# Nanobody designs against a Bacteroidota nucleotidyl transferase domain

The target was a polymerase nucleotidyl transferase domain-containing protein from Bacteroidota.

Target sequence: MTKTVSNIEEISTKESVLQKIKSVKAKLALYGIRDIGVFGSYARGEQTDVSDIDILIDFEPHRENFDSYMAVYDILEALFGNRRIDIVTKNGLSPYIGPKILQEVQYA

Starting nanobody, numbered sequentially: QVKLEESGGGLVQAGGSLRLSCAASERAFSILNMAWFRQAPGAEREFVAVIFFADGTTYYADSVKGRFTISRDNAKVTVYLQMNNLKREDTAVYFCAVFNRELRPPNREERYYWGQGTQVTVSS

Structure prediction before any mutation:
Amino acid sequence: MTKTVSNIEEISTKESVLQKIKSVKAKLALYGIRDIGVFGSYARGEQTDVSDIDILIDFEPHRENFDSYMAVYDILEALFGNRRIDIVTKNGLSPYIGPKILQEVQYA
Amino acid sequence: QVKLEESGGGLVQAGGSLRLSCAASERAFSILNMAWFRQAPGAEREFVAVIFFADGTTYYADSVKGRFTISRDNAKVTVYLQMNNLKREDTAVYFCAVFNRELRPPNREERYYWGQGTQVTVSS
Repeated sequence: MTKTVSNIEEISTKESVLQKIKSVKAKLALYGIRDIGVFGSYARGEQTDVSDIDILIDFEPHRENFDSYMAVYDILEALFGNRRIDIVTKNGLSPYIGPKILQEVQYA
Repeated sequence: QVKLEESGGGLVQAGGSLRLSCAASERAFSILNMAWFRQAPGAEREFVAVIFFADGTTYYADSVKGRFTISRDNAKVTVYLQMNNLKREDTAVYFCAVFNRELRPPNREERYYWGQGTQVTVSS
């Protein structure tokens, strides 16, 4: 009950999600992240209380590998608790849907 | 409870190929991140390859890049490891592993659910 209300406030809007990401941005940079943003339903204002949080990350050149990705993954998973996150890398964007994601992404 | 079944291991000559398979027991696991690790006698378990659910991103250990390919059949909830140009140092027990937040074990230090392993032996 009280816990549920706190979670809704913490991740209810695009702005609240971006602020949480911003709080760990320096830590993410230690692992090579140069840009991070939110896309999908949160970026469009269409999110619900069960929506996944779609996160776009971009690494400095030569900093993207399993160890750095998993460090970033762990930080973001811990940040959002029970909410599912979907992490997409900029290098993993397809030429067909990538432009749409880049148009809508909101950077922290 | 997740059940993982590895197969495809065996004895192979150096330079040869093997294809490992890992099947998850339930279709709900089609959203899991899936990985291969390996453990040689007397060594720590080490990362080999991973494929992520969200965008299909893959990473490989440096020692296997260009020789191994991880792939996924979402319809069958199966991950594969194609191993080409095998070397003696590839000899190990290979473990399939899955993870995401829905599979968090009670022990916070452990993040993976593991298969039983399949032996790969590369002879010279």

All structures and binding effects described here were computed, not measured.

## CDR2 and the surface around target F66

Design 1 introduced F52W+D55F+Y59N into the binder's CDR2. F52 had rested on target Y69 and M70, while D55 lay against target V88 and hydrogen-bonded to the T89 backbone. Y59 had covered target E64, N65, F66 and Y69, with a hydrogen bond to E64. The predicted effect was strongly negative, and the starting nanobody remained the parent sequence. W52 added target F66 and F55 reached target F39 and I97, but the T89 bond disappeared and N59 only grazed E64. The new hydrophobic contacts apparently could not make up for these losses.

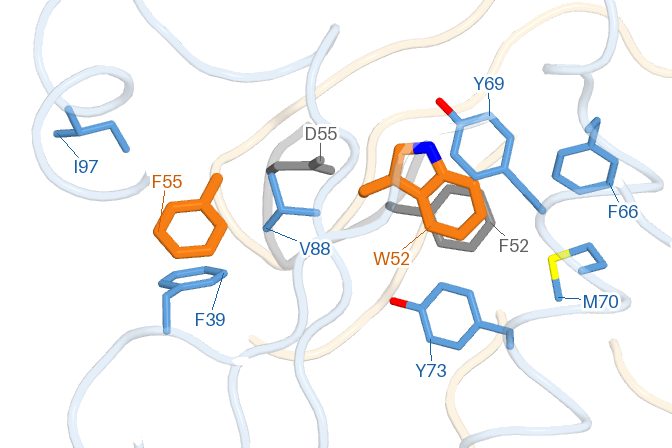
D55F and F52W near target F39, F66, Y69, M70, V88 and I97, with old side chains gray, new ones orange and target residues blue. Dashes in these pictures mark polar contacts in a single prediction; a bond that most other predictions lack is treated as absent in the text.

Design 2 combined Y59W, at the tyrosine spanning target E64 to Y69, with R104K, at a CDR3 arginine that only brushed target E77. This time the predicted effect was positive, and the design became the parent sequence. W59 covered the same patch without the hydrogen bond, and K104 formed a salt bridge with E77. The binder also shifted: its F29 met target R84 and its L32 met target M70, while its D55 left target V88 and T89. Either replacement could have driven the gain, perhaps through this repositioning.

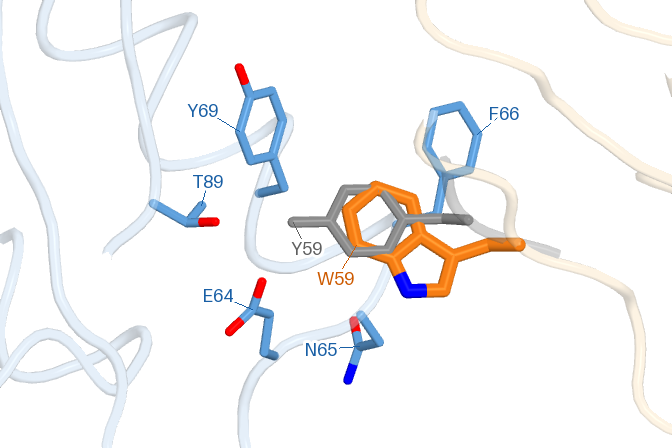
Y59W beside target E64, N65, F66, Y69 and T89.

## CDR3 and target R84 to D86

Design 3 carried G56N+E102S. G56 in CDR2 had no lasting contact with the target, whereas E102 in CDR3 formed a salt bridge with target R84. A large negative effect was predicted, and the binder could not be placed reliably. Serine cannot supply the charge that paired with R84, although replacing a flexible glycine may also have strained CDR2.

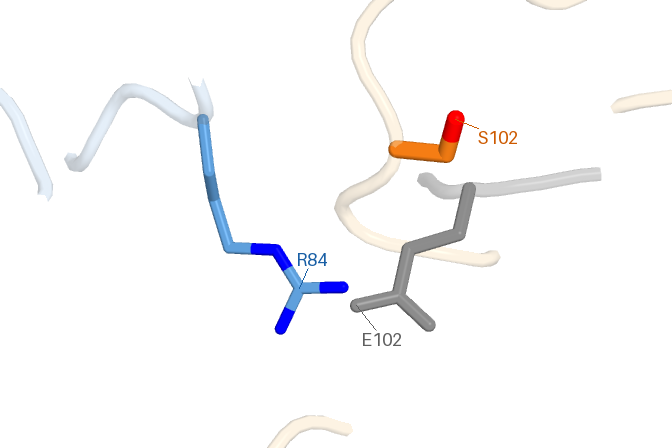
E102S next to target R84.

In design 4, the replacements were F52L+R101Y. F52 sat on target F66, Y69 and M70. R101 lay against target R84 despite their like charges, hydrogen-bonded to the target's I85 backbone and formed a salt bridge with its D86. The predicted effect was strongly negative, with no dependable binding orientation. Leucine offers less surface than phenylalanine and tyrosine lacks arginine's charge, so both patches may have suffered.

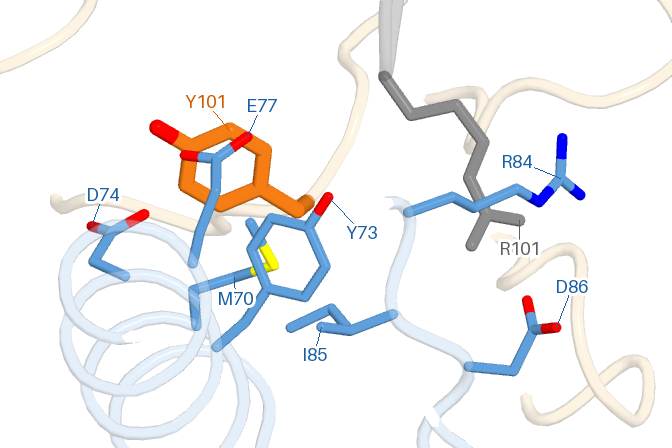
R101Y superimposed on the parent's pose, near target R84, I85 and D86.

Design 5, R101Y+E102S, changed the neighboring residues that paired with target D86 and R84. Its predicted effect was also large and negative. The binder adopted a different pose, with both new residues against D86 and S102 hydrogen-bonded to the backbone of target I87. The complementary charges had probably helped fix the position of CDR3.

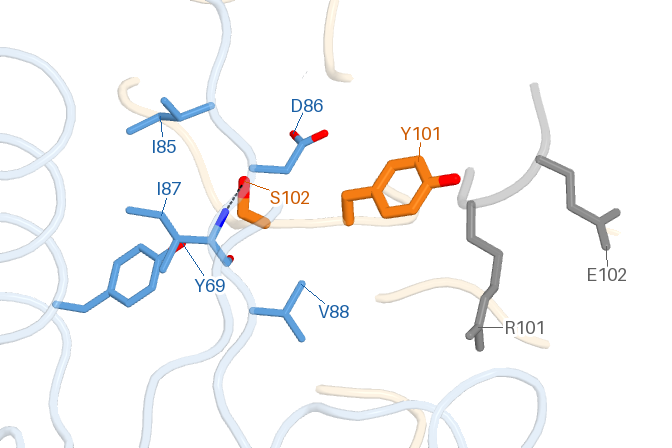
R101Y and E102S near target I85, D86 and I87, with the parent superimposed on this design's pose.

## The aromatic patch and its edges

Design 6 made V50Y+W59N in CDR2, where V50 touched target F66 and W59 covered target E64, N65, F66 and Y69. The predicted effect was strongly negative, and the model found no convincing pose. Tyrosine may have crowded F66, while asparagine was probably too small to cover the patch, as in design 1.

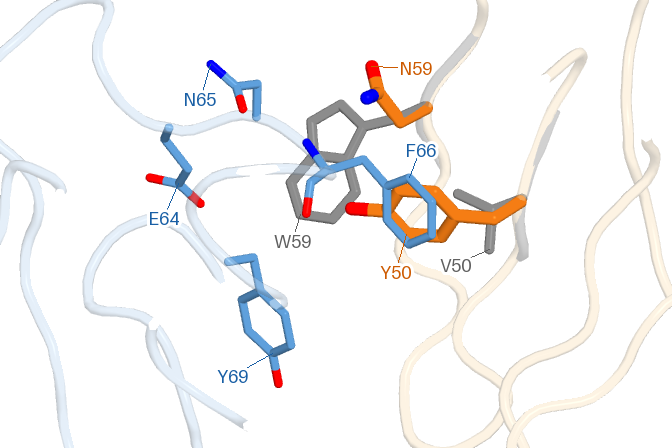
W59N and V50Y superimposed on the parent's pose, beside target E64, N65, F66 and Y69.

Design 7 brought together N33Y+W59Y+F99Y. N33 in CDR1 only skimmed target F66 and M70, W59 lay across target E64 to Y69, and F99 in CDR3 touched target M70 and Y73. The predicted effect was large and positive, making this the new parent sequence. Y33 packed against F66 and M70, Y59 restored the hydrogen bond to E64, and Y99 kept only M70. Binder D55 regained target V88 and the T89 backbone, and binder T57 also bonded to T89, although K104 lost its salt bridge. Fuller hydrophobic coverage and the added hydrogen bonds plausibly helped, but no replacement was tested alone.

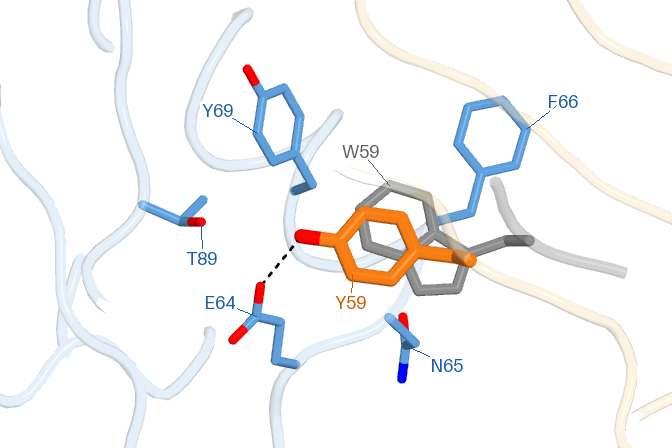
W59Y beside target E64, N65, F66, Y69 and T89.

Design 8 tested F29I+T57E. F29 in CDR1 leaned on target R84 and hydrogen-bonded to it through the backbone, while T57 in CDR2 bonded to target T89. A strongly negative effect was predicted, and the placement became uncertain. Isoleucine lacks a flat ring to lay against arginine, and glutamate may have disrupted the T89 bond or been repelled by nearby target E64.

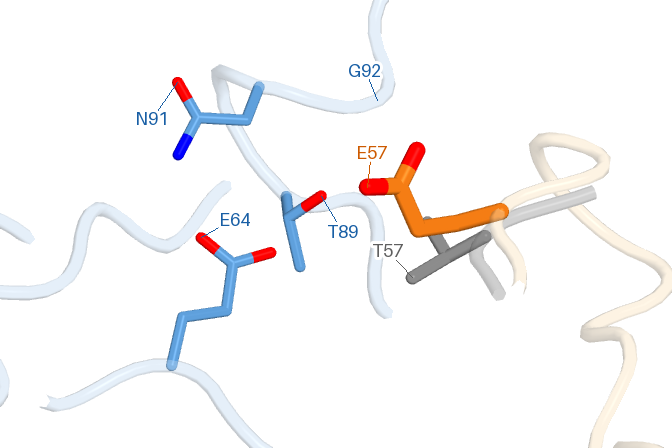
T57E among target E64, T89, N91 and G92.

For design 9, Y33E+K104V replaced the ring on target F66 and M70 and a lysine that now only grazed target N82. The predicted effect was negative. E33 hardly reached F66 or M70, and V104 made no lasting contact, though binder R108 picked up M70. A charged carboxylate was probably a poor substitute for a ring on this hydrophobic surface.

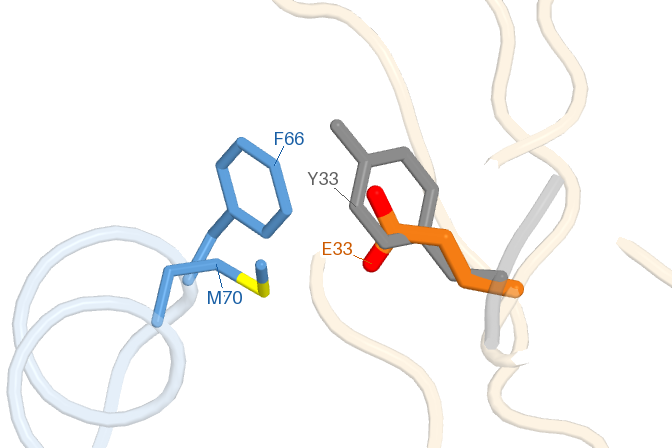
Y33E facing target F66 and M70.

Design 10 contained F29Y+F52E+Y99R. F29 lay on target R84, F52 on target F66, Y69 and M70, and Y99 on M70. The predicted effect was large and negative, leaving no trustworthy pose. Placing charged groups against the hydrophobic patch likely cost more than adding a hydroxyl at position 29, though the effects could not be separated.

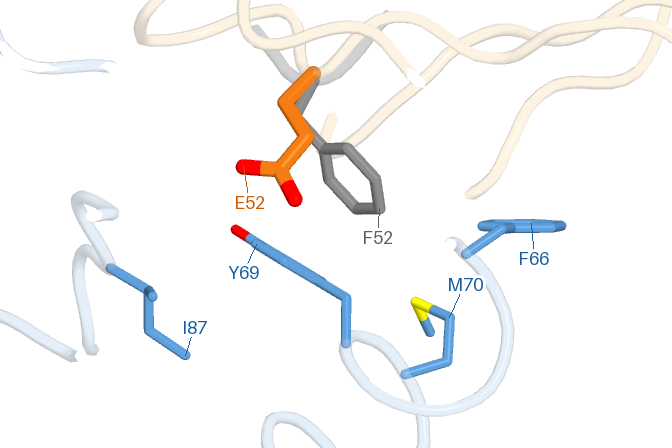
F52E superimposed on the parent's pose, near target F66, Y69, M70 and I87.

Design 11 altered CDR2 with D55Y+T57L+Y59D. D55 and T57 both hydrogen-bonded to target T89, and Y59 bonded to target E64 while covering the adjacent rings. Here too the predicted effect was strongly negative, and no reliable complex emerged. Leucine has no side-chain group for hydrogen bonding, tyrosine may have been too bulky at 55, and aspartate would bring a like charge toward E64.

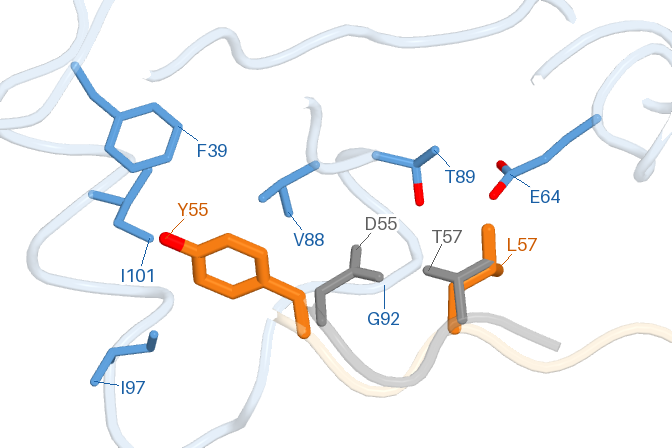
D55Y and T57L near target E64, V88, T89 and G92.

## CDR1 and the neighboring loops

Design 12 used F29S+F52M+K104R. F29 had contacted target R84, F52 had covered target F66, Y69 and M70, and K104 had brushed target N82. The effect was predicted to be negative. S29 kept the backbone hydrogen bond but not the packing, M52 lost M70, and R104 formed a salt bridge with target E77. That bridge apparently did not compensate for removing the aromatic rings.

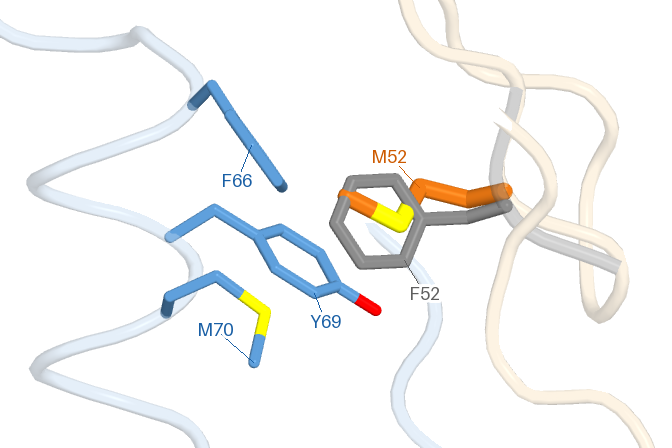
F52M beside target F66, Y69 and M70.

Design 13 paired L32F, at a CDR1 leucine on target M70 and Y73, with R101L, at the arginine engaging target R84, I85 and D86. The predicted effect was strongly negative. F32 kept the leucine's contacts, but L101 only skimmed Y73 and R84, and binder E102 lost its salt bridge to R84. The loss of this polar network was the likelier cause.

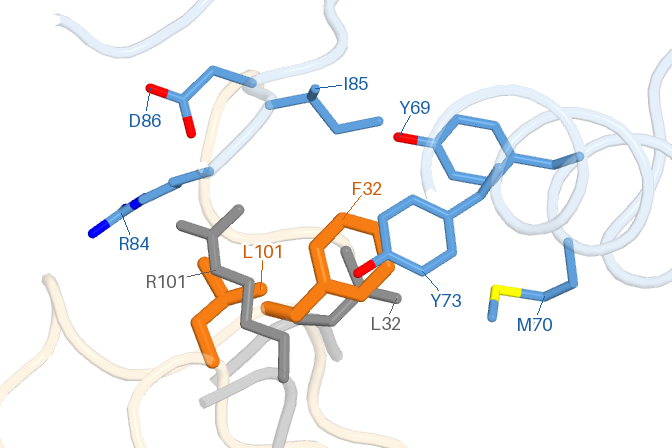
R101L and L32F near target M70, Y73, R84, I85 and D86.

In design 14, F29D+Y59M+K104V changed the ring on target R84, the tyrosine bonded to target E64 and the lysine near target N82. A negative effect was predicted. D29 retained only the backbone bond, forming no salt bridge with R84, and V104 had no stable partner. M59 covered the same target residues as tyrosine but lost the hydrogen bond. Its size may have let it stand in partly, since designs with small residues here fared worse.

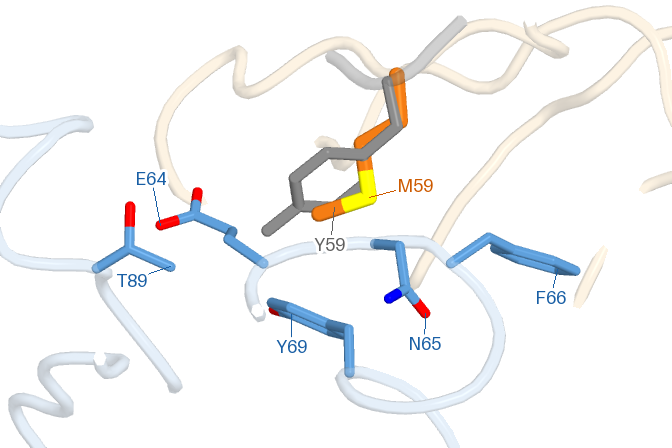
Y59M beside target E64, N65, F66, Y69 and T89.

Design 15 was L32F+F52R+R101Y. L32 touched target M70 and Y73, F52 touched target F66, Y69 and M70, and R101 paired with target D86. The predicted effect was large and negative, with the binder's position unresolved. It probably suffered both from putting a charge on the hydrophobic patch and from removing the charge that matched D86.

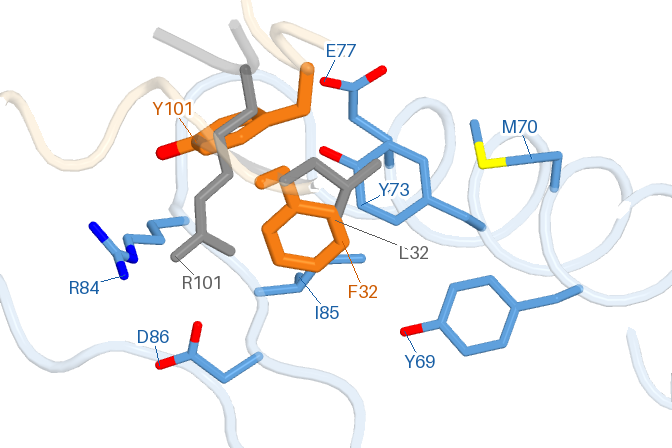
R101Y and L32F superimposed on the parent's pose, near target M70, Y73, R84, I85 and D86.

Design 16, Y33W+Y59G, replaced the tyrosines on target F66 and M70 and on target E64 to Y69. Its predicted effect was strongly negative, and no credible pose was found. Glycine removed the whole side chain at 59, which could explain the result and left tryptophan's suitability at 33 unknown.

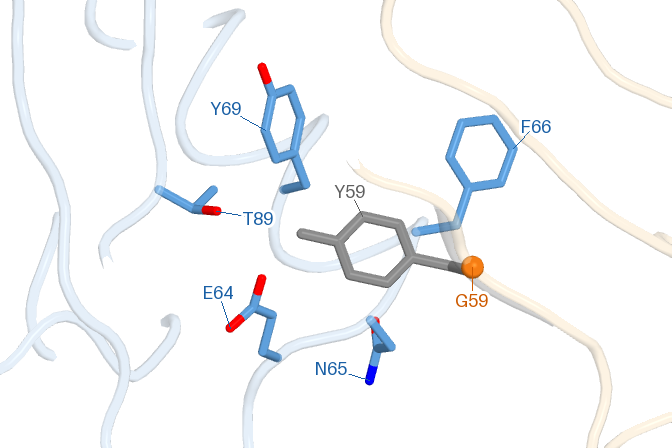
Y59G superimposed on the parent's pose, beside target E64, N65, F66 and Y69.

Design 17 introduced L32F+Y33L+E102R. L32 and Y33 shared target M70, also touching target Y73 and F66 respectively, and E102 paired with target R84. The predicted effect was negative. F32 held its contacts, L33 lost F66, R102 found no steady partner, and binder F29 lost its backbone bond to R84. Reduced coverage of F66 and the reversed charge near R84 both plausibly contributed.

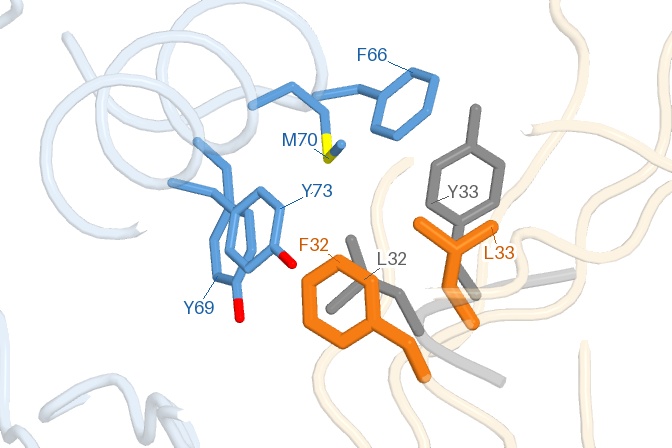
L32F and Y33L against target F66, Y69, M70 and Y73.

Design 18 comprised F29E+L32K+R101K. F29 rested on target R84, L32 on target M70 and Y73, and R101 reached target R84, I85 and D86. A large negative effect was predicted. E29 hardly touched R84, K32 brought a positive charge close to it, and K101 paired with target E77 instead of D86. Binder E102 and R111 lost their salt bridges to R84 and E77. Keeping a positive charge at 101 did not preserve the network here, perhaps because lysine lacks arginine's broad hydrogen-bonding group.

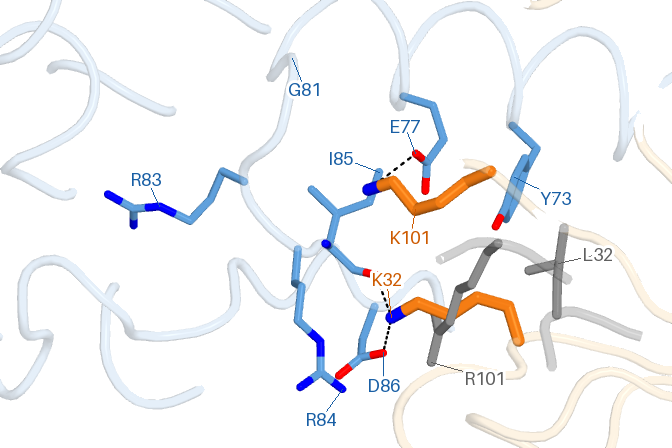
R101K and L32K near target Y73, E77, R84, I85 and D86.

## The whole interface

Design 7 was the best overall, with a confidently modelled interface and a large positive predicted effect relative to the start. It carried N33Y+F99Y+R104K, position 59 having returned to tyrosine.

Final sequence: QVKLEESGGGLVQAGGSLRLSCAASERAFSILYMAWFRQAPGAEREFVAVIFFADGTTYYADSVKGRFTISRDNAKVTVYLQMNNLKREDTAVYFCAVYNRELKPPNREERYYWGQGTQVTVSS

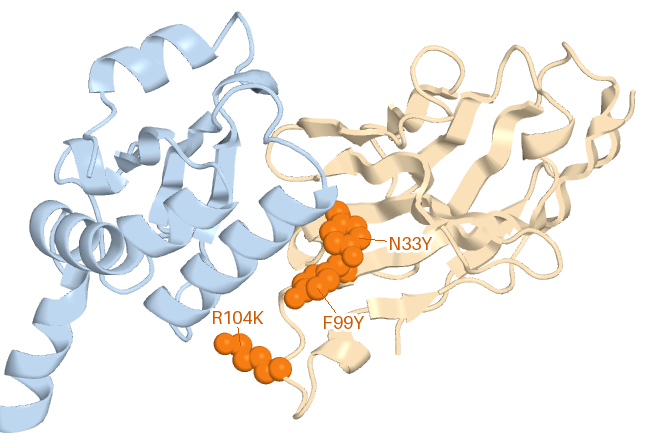
The final complex, with the target pale blue, the binder pale orange and side chains that differ from the start as orange spheres.

The predictions favored hydrophobic, largely aromatic coverage of target F66, Y69, M70 and Y73, supplied by binder L32, Y33, framework F47, V50, F52, Y59 and Y99. Position 59 suited a large ring, with tyrosine also bonding to target E64. At the edges, they favored the short polar side chains of binder D55 and T57 at target T89, and the ring of binder F29 on target R84.

In CDR3, the favored charges were arginine at 101 for target D86 and the I85 backbone, and glutamate at 102 for target R84. Binder R108 and R111 paired with target D74 and E77, though neither was varied.

Because replacements always came in combination, these preferences remain inferences. The predictions argued against charges on the hydrophobic patch, small residues at 59, bulkier ones at 55 and 57, and giving up F52, R101 or E102.